# Substitutions in a nanobody against an excinuclease subunit

The target was Excinuclease ABC, C subunit-like, from Caulobacteraceae.

Target sequence: MAFYTYTLASRRNGTLYTGSTDDLIARVSQHKAKTFQGFTAQYGVDQLVWFEVHDSRDGAFRRERQIKKWKRRWKVQMIEENNPDWRDLYDEVRLGDLKDASDWVPACAGMSGVKNDG

Starting nanobody, numbered sequentially: QVQLVESGGGLVQPGGSLRLSCAASGFFFRFSGMTWVRQAPGKGPEWIAVIYGAGRIERTDSTKGRFTISRDNAKNTLYLQMTSLKPEDTALYYCAKFQFGVPEFPYRGPGTQVTVSS

All structures and binding effects here came from computation, not measurement.

Mutant 1. With p.Phe27Ala + p.Phe31Val + p.Val102Ile, predicted affinity fell far below that of the starting design, the first baseline. In CDR1, Phe27 had rested on target Val53, and Phe31 on target Phe51, Leu89, Glu92 and Val93. The mutant could not be placed reliably. Stripping two rings from this largely hydrophobic surface was a likely cause, though no substitution was tested alone.

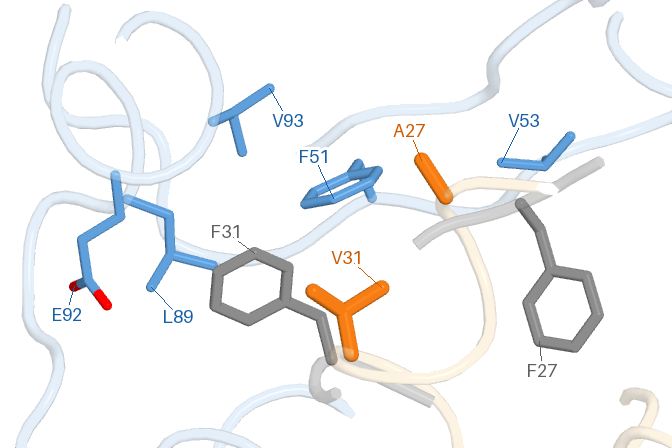
Close-up of p.Phe31Val + p.Phe27Ala laid onto the baseline pose, with old side chains gray, new ones orange, and target Phe51, Val53, Leu89, Glu92 and Val93 blue. Each close-up shows one of several predicted models, with close polar atoms joined by dashes; the discussion ignores those that don't recur across predictions.

Mutant 2. The CDR3 substitution p.Gln99Ile made the nanobody far less likely to bind, by the model. Gln99 had lain against target Glu52 and hydrogen-bonded to it, and no trustworthy pose emerged without it. A branched, nonpolar side chain was probably a poor neighbour for that carboxylate.

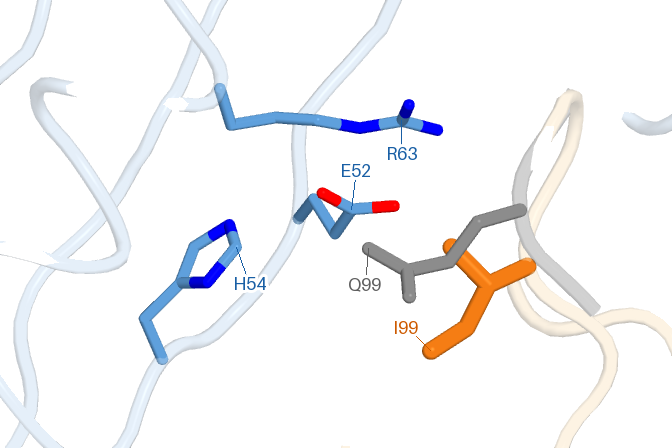
The site of p.Gln99Ile, with target Glu52, His54 and Arg63.

Mutant 3. Combining p.Ala54Met + p.Lys97Gln + p.Gln99Tyr sharply reduced predicted binding. The original residues had, respectively, touched target Pro84, hydrogen-bonded to the backbone of target Val53, and hydrogen-bonded to target Glu52. The new complex was too uncertain to interpret, and the blame could not be divided.

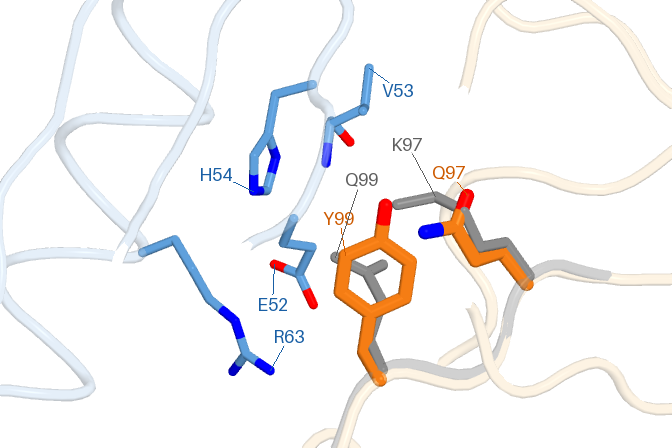
Substitutions p.Gln99Tyr + p.Lys97Gln laid onto the baseline pose, with target Glu52, Val53, His54 and Arg63.

Mutant 4. With p.Pro103Glu in CDR3, predicted affinity rose, and this became the baseline. Neither proline nor glutamate made steady contact with the target. Elsewhere, the backbone of binder Gly101 gained a hydrogen bond to target Gln66, while binder Gln99 lost its bond to target Glu52. Removing proline may have let the loop settle differently, but direct contacts did not explain the gain.

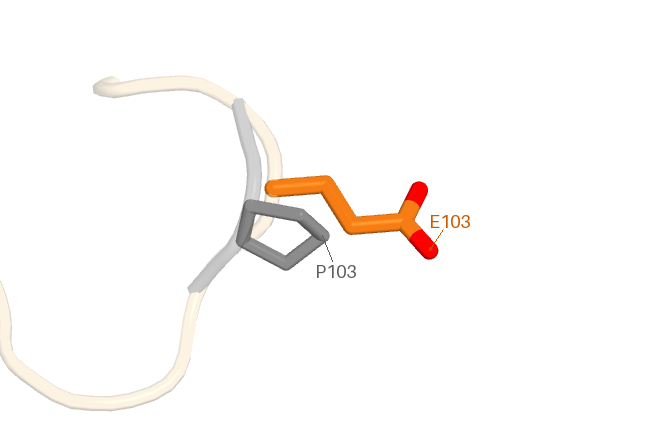
The site of p.Pro103Glu, with no target residue near enough to draw.

Mutant 5. The set p.Arg30Lys + p.Gly53Tyr + p.Val102Ile left predicted binding about unchanged and was not kept. Lys30 formed a salt bridge with target Glu92, which arginine had only grazed. Tyr53 kept glycine's backbone hydrogen bond to target Asn82, leaned on target Asn82 and Leu89, and hydrogen-bonded to target Arg87 and Glu92. Ile102 met target Arg63, but binder Gly101 lost its bond. The added contacts brought no net benefit.

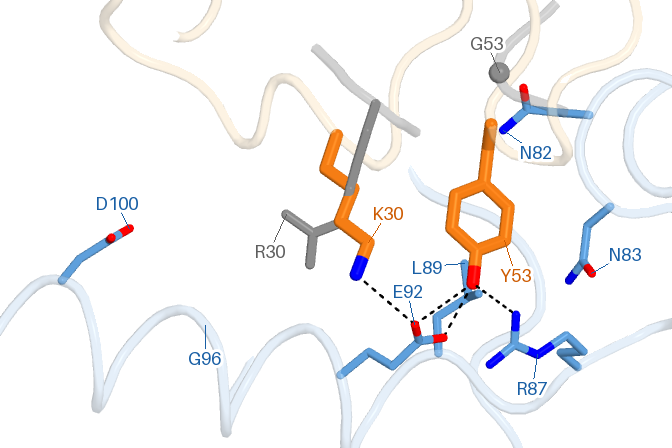
Substitutions p.Gly53Tyr + p.Arg30Lys near target Asn82, Arg87, Leu89 and Glu92.

Mutant 6. Tried on the Glu103 baseline, p.Gln99Ile was predicted to bind far worse and gave no dependable pose. Here Gln99 had only rested against target Glu52, so a lost hydrogen bond could not be the whole explanation. Glutamine's shape or general polarity may have mattered more.

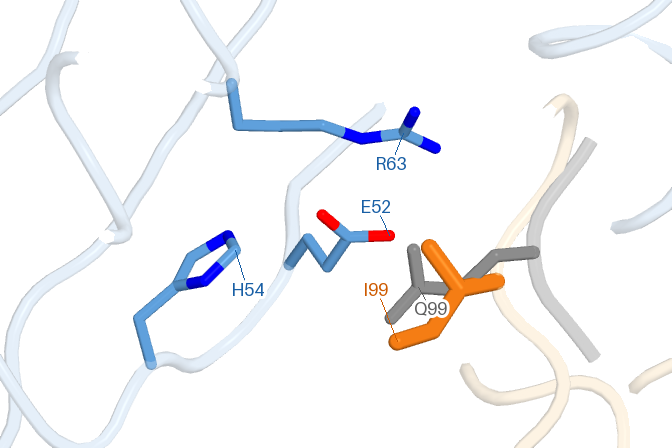
Target Glu52, His54 and Arg63 around p.Gln99Ile.

Mutant 7. After p.Arg30Thr in CDR1, predicted affinity fell. Arginine had just brushed target Glu92 and Gly96, and threonine made no lasting contact. Binder Gln99 and the Phe31 backbone gained hydrogen bonds to target Glu52 and Asn82, respectively, without making up the loss. A long, positive side chain may suit this acidic neighbourhood, consistent with lysine being tolerated in mutant 5.

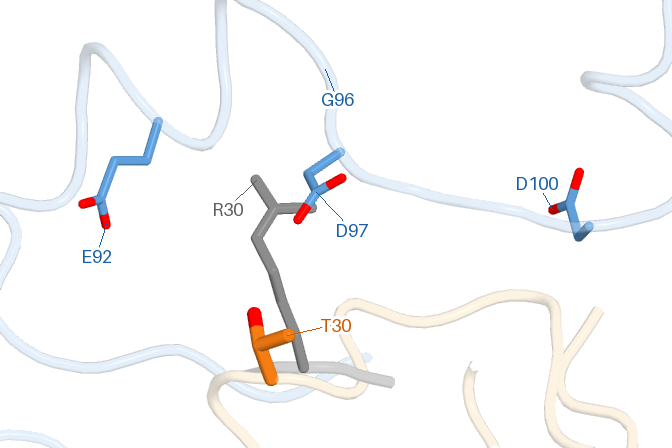
The site of p.Arg30Thr, with target Glu92, Gly96, Asp97 and Asp100.

Mutant 8. The CDR3 substitution p.Tyr107His greatly reduced predicted binding. Tyr107 had lain against target His54 and Asp55, hydrogen-bonding to the former and to the backbone of the latter. The histidine mutant had no reliable placement, perhaps because the smaller ring could not span those partners.

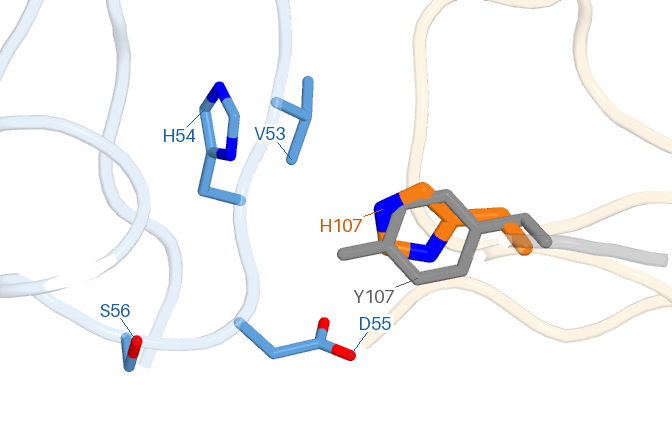
Target Val53, His54, Asp55 and Ser56 around p.Tyr107His.

Mutant 9. Carrying p.Gly53Met in CDR2, the nanobody was predicted to bind better and became the baseline. Met53 retained the backbone bond to target Asn82 and nestled against target Asn82, Asn83 and Leu89, probably filling space that glycine left empty. The pose shifted: binder Phe28 reached target Tyr4, binder Lys97 pressed on target Val53, and the binder's Phe31 backbone bonded to target Asn82. Binder Gly101 lost its bond to target Gln66.

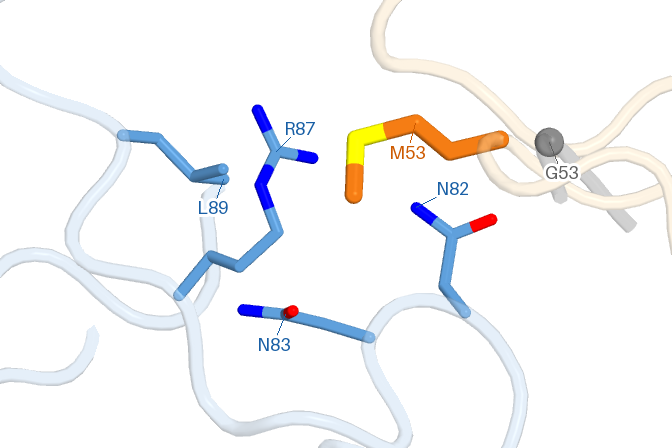
Substitution p.Gly53Met beside target Asn82, Asn83, Arg87 and Leu89.

Mutant 10. With p.Phe100Gln + p.Gly101Asp + p.Val102Ala, predicted affinity fell steeply, and no credible complex remained. Phe100 had sat among target Trp70, Gln77, Met78 and Glu81, its backbone bonded to target Arg63, whereas the other two residues had scarcely reached the target. Losing the ring was a plausible cause, but replacing a flexible glycine could also have distorted CDR3.

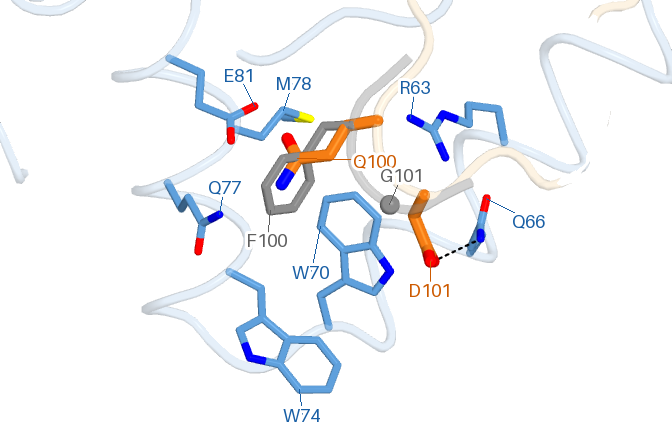
Substitutions p.Phe100Gln + p.Gly101Asp near target Arg63, Gln66, Trp70, Trp74 and Met78.

Mutant 11. On the Met53 baseline, p.Gln99Ile made binding far less likely, by the model. This time a shifted pose could be inspected. Where glutamine had rested on and hydrogen-bonded to target Glu52, isoleucine only skimmed target Glu52 and Arg63. Binder Phe31 also lost contact with target Leu89, suggesting that the disturbance spread beyond CDR3.

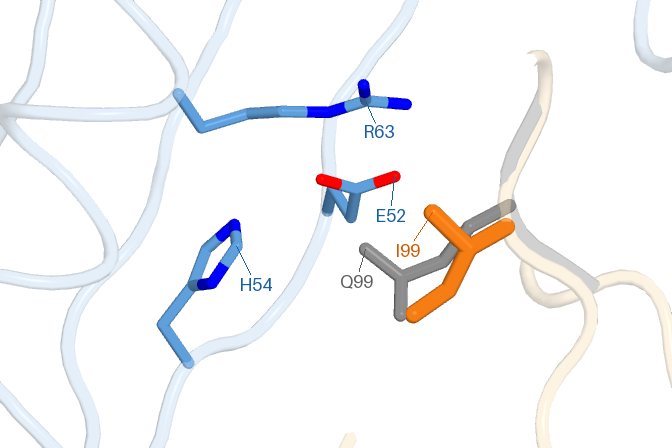
Substitution p.Gln99Ile beside target Glu52, His54 and Arg63.

Mutant 12. The combination p.Phe31Met + p.Gly33Tyr + p.Tyr52His was predicted to bind much worse, and its pose was unresolved. Phe31 had covered the patch around target Phe51, Tyr52 had leaned on target Glu81 and Asn82, and Gly33 had grazed that asparagine. Lost aromatic packing or crowding at binder position 33 could each have contributed.

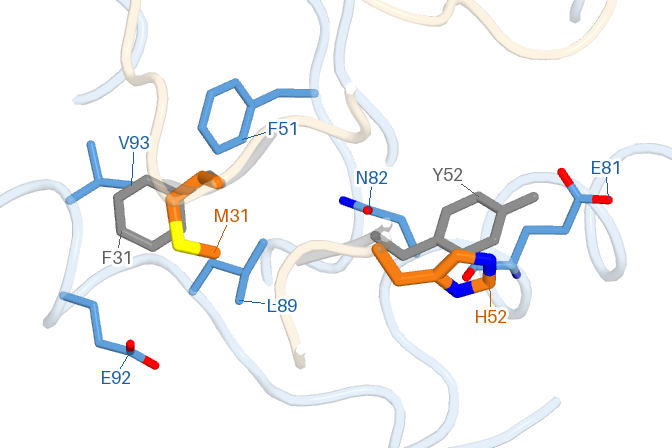
Substitutions p.Phe31Met + p.Tyr52His laid onto the baseline pose, with target Phe51, Glu81, Asn82, Leu89, Glu92 and Val93.

Mutant 13. Together, p.Tyr52Phe + p.Phe98Tyr + p.Val102Thr improved predicted binding, and all three entered the baseline. Phe98 had hardly reached target Glu81, whereas Tyr98 lay against it and hydrogen-bonded to it. Phe52 kept tyrosine's contacts with target Glu81 and Asn82, and Thr102 had no steady partner. The pose shifted, and binder Gln99 lost its bond to target Glu52. Tyr98's hydroxyl offered an attractive explanation, but its effect was not isolated.

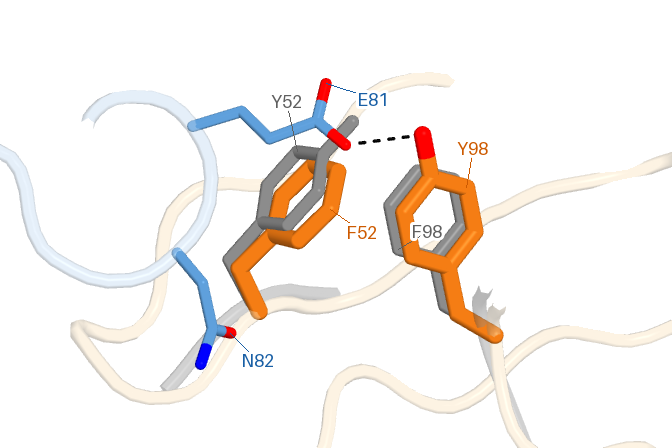
Target Glu81 and Asn82 beside p.Tyr52Phe + p.Phe98Tyr.

Mutant 14. With p.Tyr98Ala, predicted affinity fell. Alanine lost both the packing and the hydrogen bond with target Glu81, and the pose moved, bringing binder Gln99 against target Arg63. This supported a role for Tyr98 without separating its ring from its hydroxyl.

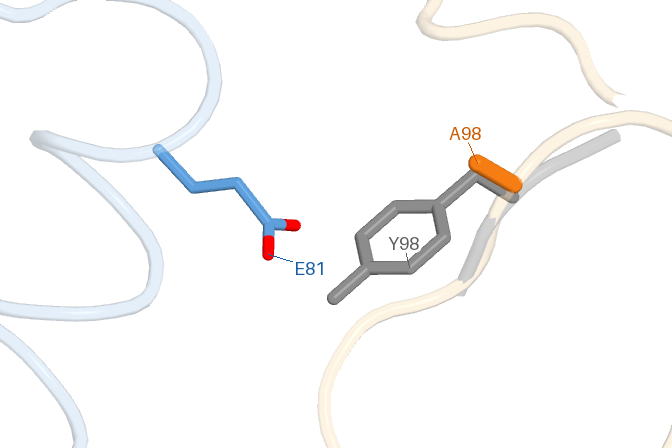
The site of p.Tyr98Ala, with target Glu81.

Mutant 15. The substitution p.Met53Ala reduced predicted binding. Alanine kept the backbone bond and packing with target Asn82 but no longer reached target Asn83 or Leu89. Hydrogen bonds from binder Phe31 to target Asn82 and from binder Arg56 to the backbone of target Glu81 also disappeared. As in mutant 9, methionine's reach appeared useful.

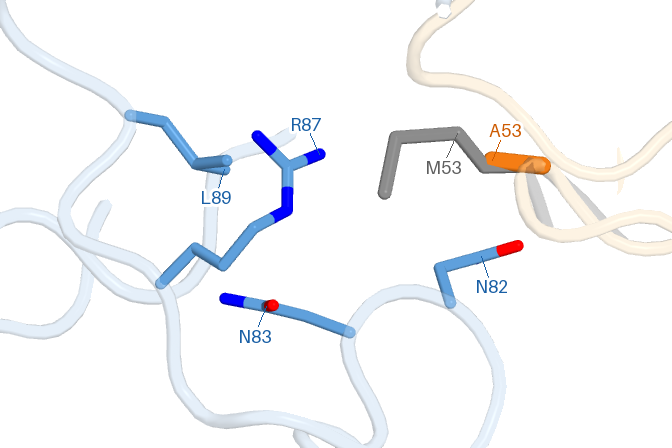
Target Asn82, Asn83, Arg87 and Leu89 around p.Met53Ala.

Mutant 16. A nanobody with p.Phe52Arg was predicted to bind far worse. Arginine touched target Glu81 and formed a salt bridge with it, but gave up the ring's contact with target Asn82. Binder Ala54 and Tyr98 also lost their packing against target Pro84 and Glu81, respectively. The charge pair apparently could not repay that disruption.

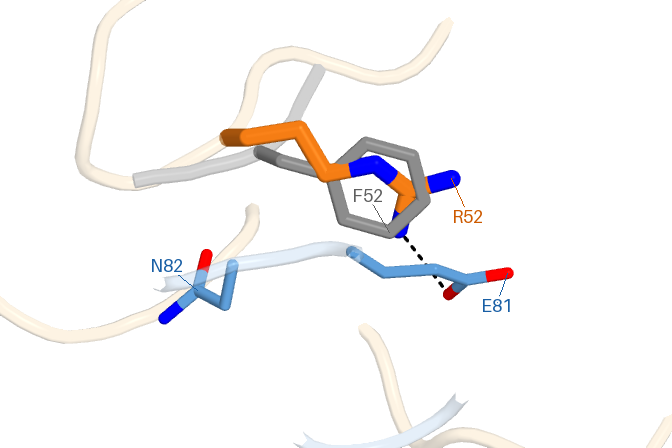
Substitution p.Phe52Arg beside target Glu81 and Asn82.

The best design was mutant 13, carrying p.Tyr52Phe + p.Gly53Met + p.Phe98Tyr + p.Val102Thr + p.Pro103Glu. It was predicted to bind far better than the starting nanobody, with a confidently modelled interface.

Final sequence: QVQLVESGGGLVQPGGSLRLSCAASGFFFRFSGMTWVRQAPGKGPEWIAVIFMAGRIERTDSTKGRFTISRDNAKNTLYLQMTSLKPEDTALYYCAKYQFGTEEFPYRGPGTQVTVSS

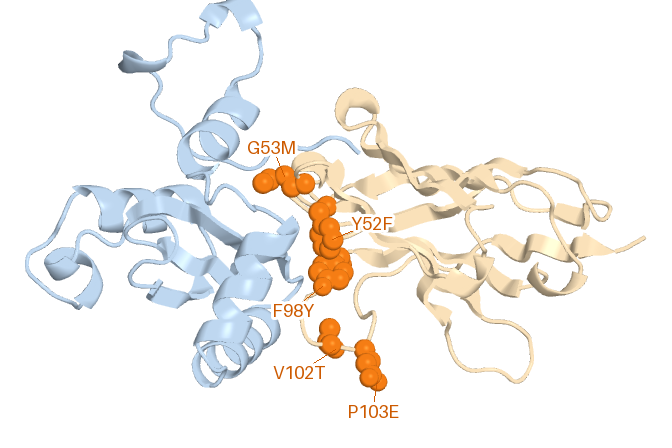
The whole final complex, with the target pale blue, the binder pale orange, and side chains that differ from the start as orange spheres.

Overall, the predictions favored an interface carried by the binder's aromatic residues. Phe27, Phe28 and Phe31 covered the hydrophobic surface around target Phe51, Val53 and Val93, and Phe100 sat by target Trp70, Trp74 and Met78, though none of these rings was tested alone. Single substitutions supported Tyr107 against target His54 and Asp55, and Phe52 and Tyr98 around target Glu81.

At other binder positions, the predictions favored methionine at 53, reaching target Leu89; glutamine at 99, beside target Glu52; a long, positive side chain at 30; and glutamate over proline at 103. They argued against isoleucine at 99, histidine at 107, arginine at 52, and trimming 53 or 98 to alanine. A new salt bridge was no guarantee of better predicted binding, especially when existing packing was lost.